# Notes on a Minibinder for a DinB Family Protein: Side Chains at the Interface

The target is a DinB family protein from *Dehalococcoidia bacterium*; the sequence shown may be one domain of it.

Target sequence: MNGEAALYFAVLRRSVEHLLRTLDGIDSEGLNWHPPVKRANSLYVLTAHTLANIERNVLHHFGGQAYDWYREEEFAARGEDSESLQEQWAQLEPKLLALLDSATAADLDSLYEHPSMGQVQGRAVLMRAVTHAREHLGQAQLTRDWWDAQANR

Starting minibinder, 88 residues: MSDALDDSYREFAEFVADFAANGDFDEDDLSLYEDLANALIEIAKTVTDPSVRARIRDAAYELYERQKPIDPEIAEAYREAYELFSEQ

Predicted complex (target, then binder):
């Protein structure tokens, strides 16, 4: 695996694993709880959006694989438990590994069309996925801590 | 083209700086710190914007200092990254 591509996979994998850890032991109410601030997302939405964003940027825009357009309603999503999200990651992780394991320096340097970034190098698409995953992880960690403090009263 | 790439490098530099300042140094993250150091070394010749280079340079030095008591070989990779980003 190319060293730069290896970093992107490692950060994505650890970010999602830490994100899923924020769901450990949570019930349905906590999973779907939106903090009482404008535009705050639930843990379910944060996790689903992160998985969708990784699939969209890494597998679809960088990797050329098909992507389901209807998943873009994920911000309104709710779930009964975290098991569906863990299953989504279990299916996504080996695809990410396979794609990034085969990525070359030339793939990273090549130009790709991206709907919001325009024409950019492959590394720019991967960097976007990485930074978005890390940002959402931070939001999820705060949201879980906030829920735990509130629910334990 | 170069504007979008510069923006991506700028966002990545902010990630590296935040990771340097606020990253956890548990044992599960040592391989991540090594991978980050190697990636910084790899991209040092492609990042040309001086403010982005300075941001990554400073973060690399902070990571060097934090890693030195933990894993000297990983820390040395960050010192190399710091020097490479200092050359411009």

Every structure and every effect on binding described here is computed; nothing has been measured in the laboratory.

1. The first design carries three mutations, F15Y/L32R/I43L, and the starting minibinder serves as the reference. Phe15, on helix 1 of the binder, makes only slight contact with the target's Val11 and Arg134. Leu32, on helix 2, rests against the target's Val11, and Ile43, further along helix 2, just reaches the target's Glu4. Under F15Y/L32R/I43L, the predicted affinity of this binder moves sharply downward, so the starting minibinder remains the reference. The model no longer settles on a reliable arrangement of the two proteins, so no new contacts can be described. One plausible contributor is Arg32, which puts a charge where an apolar leucine met an apolar valine, but the three mutations come together and none can be blamed alone.

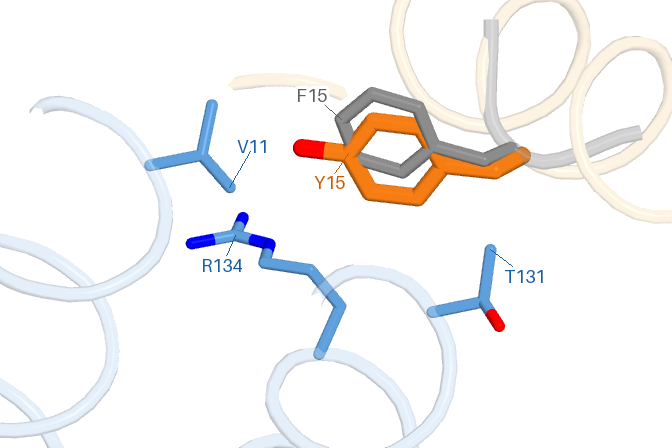
Close-up of F15Y, laid onto the earlier design's pose, with the target's Val11, Thr131 and Arg134. These views use one predicted model apiece and draw its polar contacts as dashes; the discussion ignores those that don't recur across predictions.

2. The next design makes one mutation, Y9R, on helix 1. In the reference, the binder's Tyr9 lies against the target's Arg123. Our model suggests that Y9R hinders recognition of the target, and the reference is unchanged. Again the model finds no dependable placement for the binder, so the contacts of Arg9 stay unknown. A likely reason is charge: an arginine here would face the target's own arginine, and like charges repel, whereas a tyrosine can lie against Arg123 without that penalty.

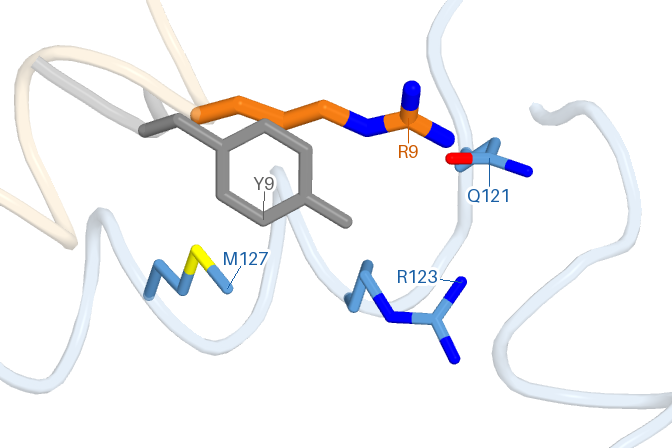
Close-up of Y9R, laid onto the earlier design's pose, with the target's Gln121, Arg123 and Met127.

3. Near the start of helix 1, the mutation L5A trims a large apolar side chain to a single methyl group. Leu5 of the binder sits against the target's Gln121. Under the L5A variant, interaction with the target is predicted to be favoured, and this design becomes the new reference. Ala5 itself keeps no lasting contact with the target, so the improvement does not come from a new interaction at this position. Perhaps a bulky apolar leucine gains little beside a polar glutamine, and a smaller residue is easier to accommodate.

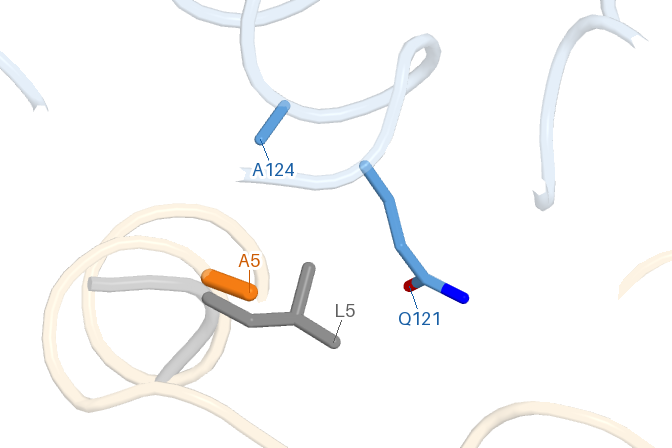
Close-up of L5A, with the target's Gln121 and Ala124.

4. The mutation S8R also falls on helix 1, now in the L5A background. Ser8 of the binder is small and makes only a light contact with the target's Ala124. With S8R in place, the binder is predicted to underperform the reference by a wide margin, and the reference stands. The model gives no trustworthy arrangement from which to read the contacts of Arg8. The probable cause is size: a long, charged side chain replaces a small one at a spot where the binder comes close to an alanine of the target.

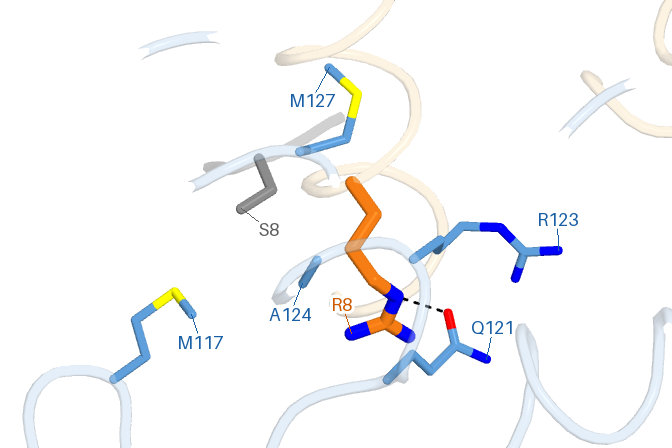
Close-up of S8R, with the target's Met117, Gln121, Arg123, Ala124 and Met127.

5. Helix 2 is the site of the mutation L36V. In the reference, the binder's Leu36 nestles against the target's Leu7, an apolar pairing. L36V, compared with the reference, is predicted to reduce affinity for the target, so the mutation is not kept. Val36 still meets Leu7, and the partner is therefore the same as before. What differs is the amount of side chain: valine is shorter than leucine and probably covers less of the apolar surface.

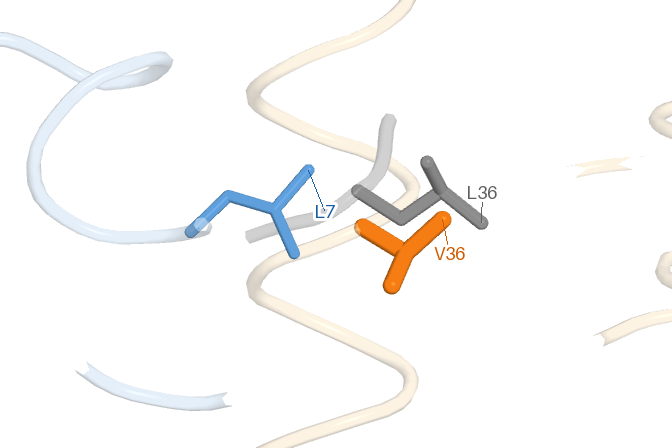
Close-up of L36V, with the target's Leu7.

6. The mutation E62I lies on helix 3, away from the interface. Glu62 of the binder has no lasting contact with the target. Given E62I, the model would expect binding that is greatly improved, and this design becomes the reference. Ile62 does not touch the target either. The new contacts appear on helix 1: the side chain of Ser8 now hydrogen-bonds to the backbone of the target's Ala124, while Glu11 hydrogen-bonds to Thr131 and lies against it. How a residue on helix 3 brings this about is not visible in the contacts; an indirect effect through the binder's own fold is possible.

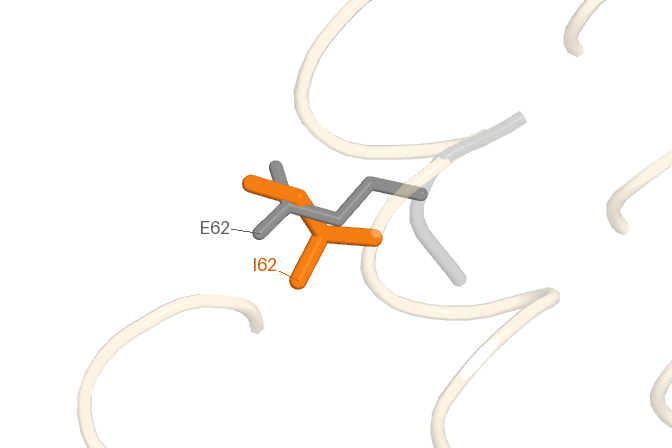
Close-up of E62I, where no target residue is close enough to be drawn.

7. The mutation N22E adds a negative charge at the end of helix 1. Asn22 has no lasting contact with the target in the reference. Under N22E, the predicted affinity of this binder moves steeply downward, and the reference is retained. Yet Glu22 does form salt bridges, to the target's Arg14 and Arg134. The binder shifts on the target at the same time: Phe15 now meets Met127 and Val130, and Ser8 meets Arg123, but Ala4 leaves Met117, Ser8 loses its hydrogen bond to the backbone of Ala124, and Tyr9 loses its own to Gln121. The new charge pairs probably do not repay those losses.

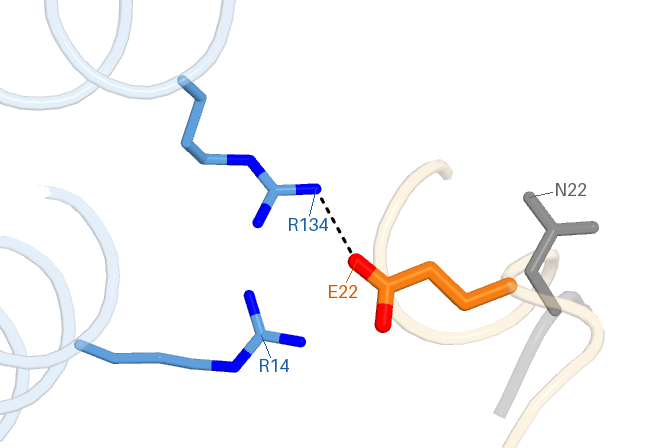
Close-up of N22E, with the target's Arg14 and Arg134.

8. In the middle of helix 1, the mutation F12H exchanges one aromatic ring for a smaller, more polar one. Phe12 of the binder sits against the target's Leu7 and Met127. Our model suggests that F12H strongly hinders recognition of the target, and the reference does not change. His12 hydrogen-bonds to the target's Tyr8 and rests against Arg123 and Met127, but its contact with Leu7 is gone. The binder also shifts, and Ala4 and Ser8 lose their contacts with Met117 and Ala124. A polar ring is probably a poor substitute for phenylalanine beside apolar side chains such as Leu7.

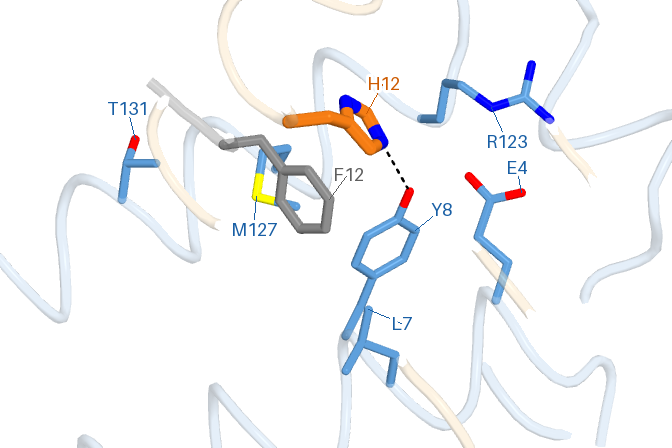
Close-up of F12H, with the target's Glu4, Leu7, Tyr8, Arg123, Met127 and Thr131.

9. Three mutations come together in D7K/F25M/E42Q. Asp7, on helix 1, has no lasting contact with the target, and Phe25, in the loop after that helix, only grazes the target's Arg14. Glu42, on helix 2, hydrogen-bonds to the backbone of the target's Gly3 and Glu4, but its negative charge also lies close to that of Glu4. Under the D7K/F25M/E42Q variant, interaction with the target is predicted to be favoured, and this design becomes the reference. Lys7 and Met25 have no lasting contact with the target. Gln42 keeps the hydrogen bond to the backbone of Glu4, and Leu32 now reaches Arg14. Relief of the repulsion at Glu4 is a reasonable explanation, though the three mutations are not separated here.

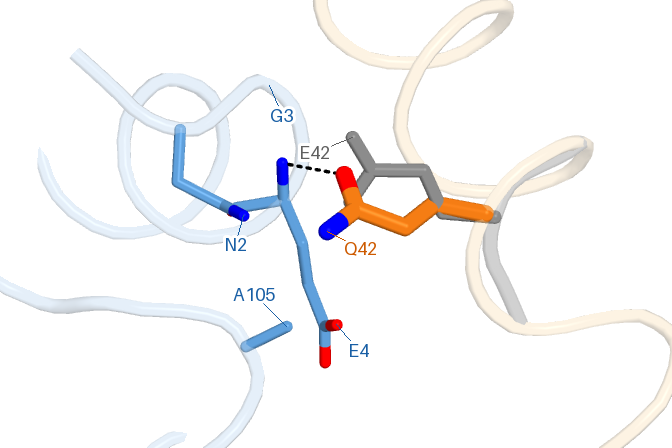
Close-up of E42Q, with the target's Asn2, Gly3, Glu4 and Ala105.

10. The mutation A4L enlarges a small residue at the start of helix 1. Ala4 of the binder sits against the target's Met117. With A4L in place, the binder is predicted to underperform the reference, which therefore stays. Leu4 still meets Met117, so the list of contacts does not explain the drop. Leucine is apolar like alanine, which leaves size as the obvious difference; the extra bulk may be hard to fit here.

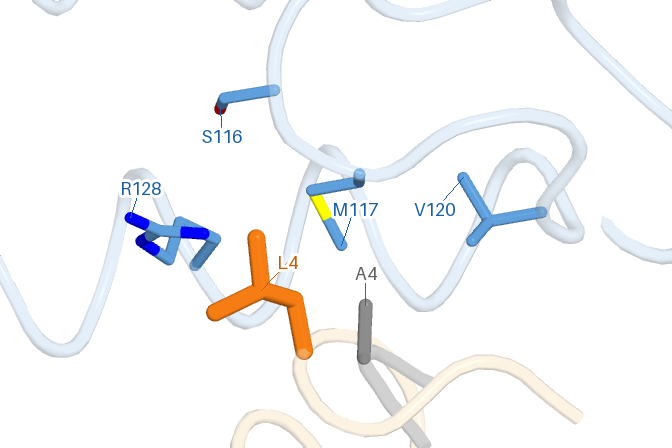
Close-up of A4L, with the target's Ser116, Met117, Val120 and Arg128.

11. N22E returns, now in the background that carries D7K/F25M/E42Q. Asn22 again has no lasting contact with the target. N22E, compared with the reference, is predicted to preserve affinity for the target, and with no clear gain the reference is kept. This time the binder holds its position, and Glu22 makes only a fleeting contact with the target's Arg134. The same mutation was strongly unfavourable in the earlier background, where the binder shifted. The difference probably lies in that shift rather than in the glutamate itself.

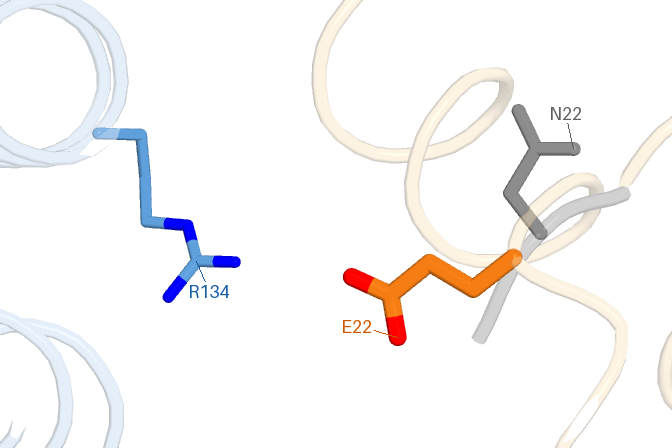
Close-up of N22E, with the target's Arg134.

12. The next design combines K7Q/N22E/D35N. Lys7 and Asn22, both on helix 1, have no lasting contact with the target, while Asp35, on helix 2, lies against the target's Ala6 and Leu7. Given K7Q/N22E/D35N, the model would expect binding that is greatly diminished, and the reference is unchanged. Gln7 still touches nothing lasting, Glu22 forms a salt bridge with the target's Arg134, and Asn35 keeps Leu7 but not Ala6. N22E alone is nearly neutral in this same background, so the loss probably stems from K7Q, D35N or the combination.

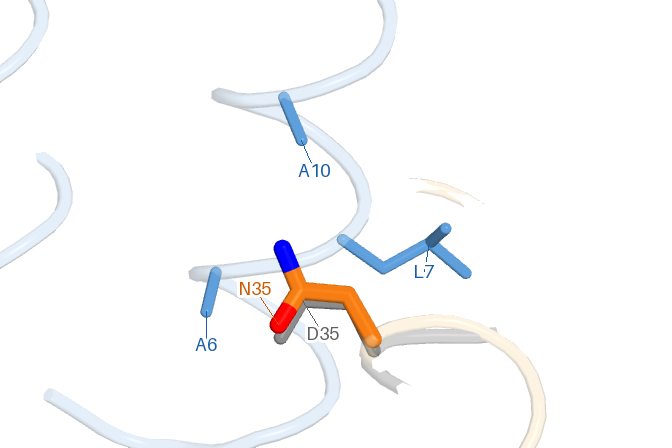
Close-up of D35N, with the target's Ala6, Leu7 and Ala10.

13. The mutation E11L replaces a charged residue on helix 1 with an apolar one. Glu11 of the binder hydrogen-bonds to the target's Thr131 and lies against it. Under E11L, the predicted affinity of this binder moves downward, and the reference stays in place. Leu11 has only faint contact with the target's Met117, Ala124 and Met127. The binder shifts: Ala4 trades Met117 for Gln119 and Val120, Ala5 meets Gln121, and Ser8 loses its contacts with Ala124. Leucine cannot hydrogen-bond through its side chain, so the loss of the link to Thr131 is a likely cause.

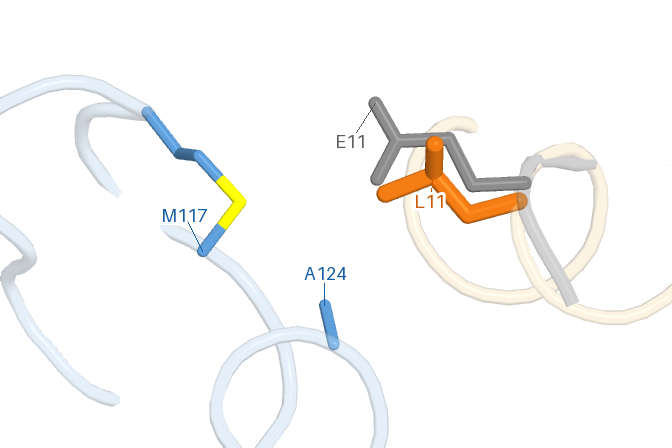
Close-up of E11L, with the old binder laid onto the new pose and the target's Met117 and Ala124.

14. D35N is now made alone, on helix 2. As before, Asp35 lies against the target's Ala6 and Leu7. Our model suggests that D35N hinders recognition of the target, so the reference does not change. Asn35 keeps both neighbours, and Glu11 even gains a salt bridge with the target's Arg128. The contacts therefore do not account for the result. Asparagine is close to aspartate in size but carries no charge, so the missing negative charge may matter.

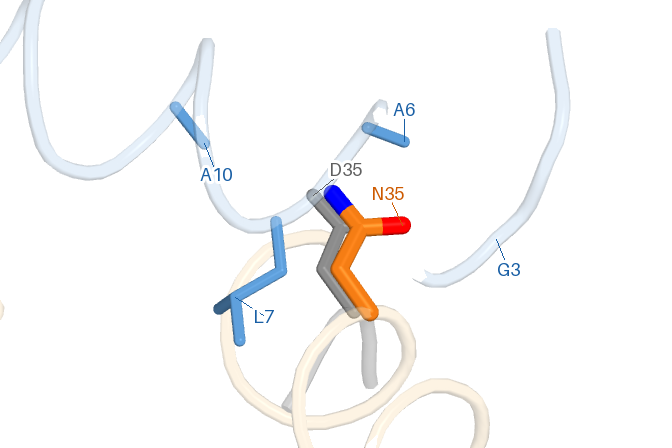
Close-up of D35N, with the target's Gly3, Ala6, Leu7 and Ala10.

15. The last design returns to position 12 on helix 1 with F12I, an apolar replacement that lacks the ring. Phe12 of the binder touches the target's Leu7, Tyr8 and Met127. Under the F12I variant, interaction with the target is predicted to be strongly disfavoured, and the reference is kept. Ile12 holds on to Leu7 only. The binder shifts, Ala4 leaves Met117, and Ser8 loses Ala124, although Phe15 now meets Met127. Isoleucine is apolar but smaller than phenylalanine, and it probably cannot span the same set of neighbours.

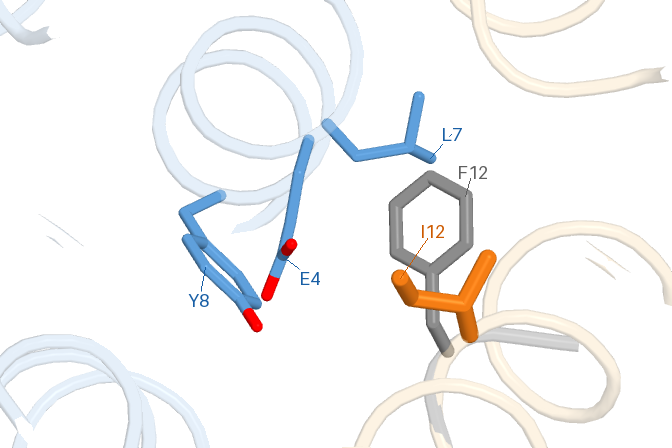
Close-up of F12I, with the old binder laid onto the new pose and the target's Glu4, Leu7 and Tyr8.

The best design overall is the one from paragraph 9. It carries L5A, D7K, F25M, E42Q and E62I, and it is predicted to bind far better than the starting minibinder.

Final minibinder: MSDAADKSYREFAEFVADFAANGDMDEDDLSLYEDLANALIQIAKTVTDPSVRARIRDAAYILYERQKPIDPEIAEAYREAYELFSEQ

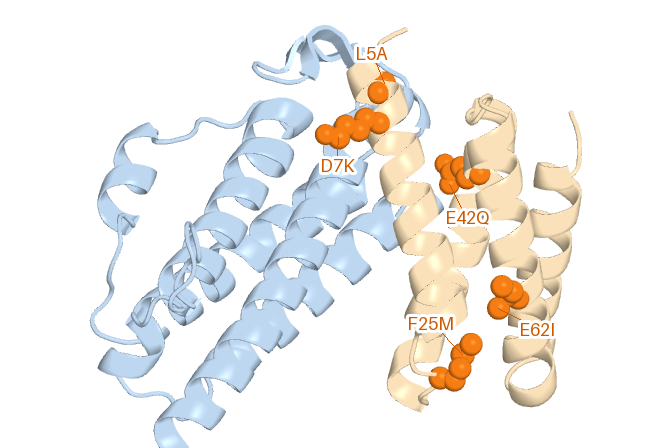
The whole final complex, with the target in pale blue, the binder in pale orange, and the side chains that differ from the start as orange spheres.

What does this target want from a binder? The predictions favor two helices that place apolar side chains on the target's Leu7 and Met127 and polar ones around them. Position 12 carries much of the interface and calls for a large, apolar aromatic residue: histidine keeps a ring but is polar, isoleucine is apolar but small, and both are predicted to be much worse than phenylalanine. Leucine is preferred to valine at position 36, against Leu7.

Along the rest of helix 1, small residues are favored where the binder runs close to the target: alanine at position 4 by Met117, alanine at position 5 near Gln121, and serine at position 8, which can hydrogen-bond to the backbone of Ala124. Tyrosine suits position 9, beside Arg123, where arginine is disfavoured. Glutamate suits position 11, where it can reach Thr131.

On helix 2, aspartate is favored over asparagine at position 35, for reasons the contacts leave open. Asp29 pairs with the target's Arg14 in the final model, a sensible match of charges, though no mutation tests it. An uncharged glutamine at position 42, near Glu4, belongs to a favorable set of three, so its own share is uncertain. The same caution covers positions 7, 15, 25, 32 and 43, which are changed only in company.

The predictions advise against bulk at positions 4 and 8, against positive charge facing Arg123, and against trading apolar contacts for polar ones at position 12. They also counsel care with added salt bridges: N22E gains two in one background and is still predicted to be far worse, while in another it is nearly neutral. Finally, E62I shows that a residue far from the target can matter in these models, so positions outside the interface deserve attention too.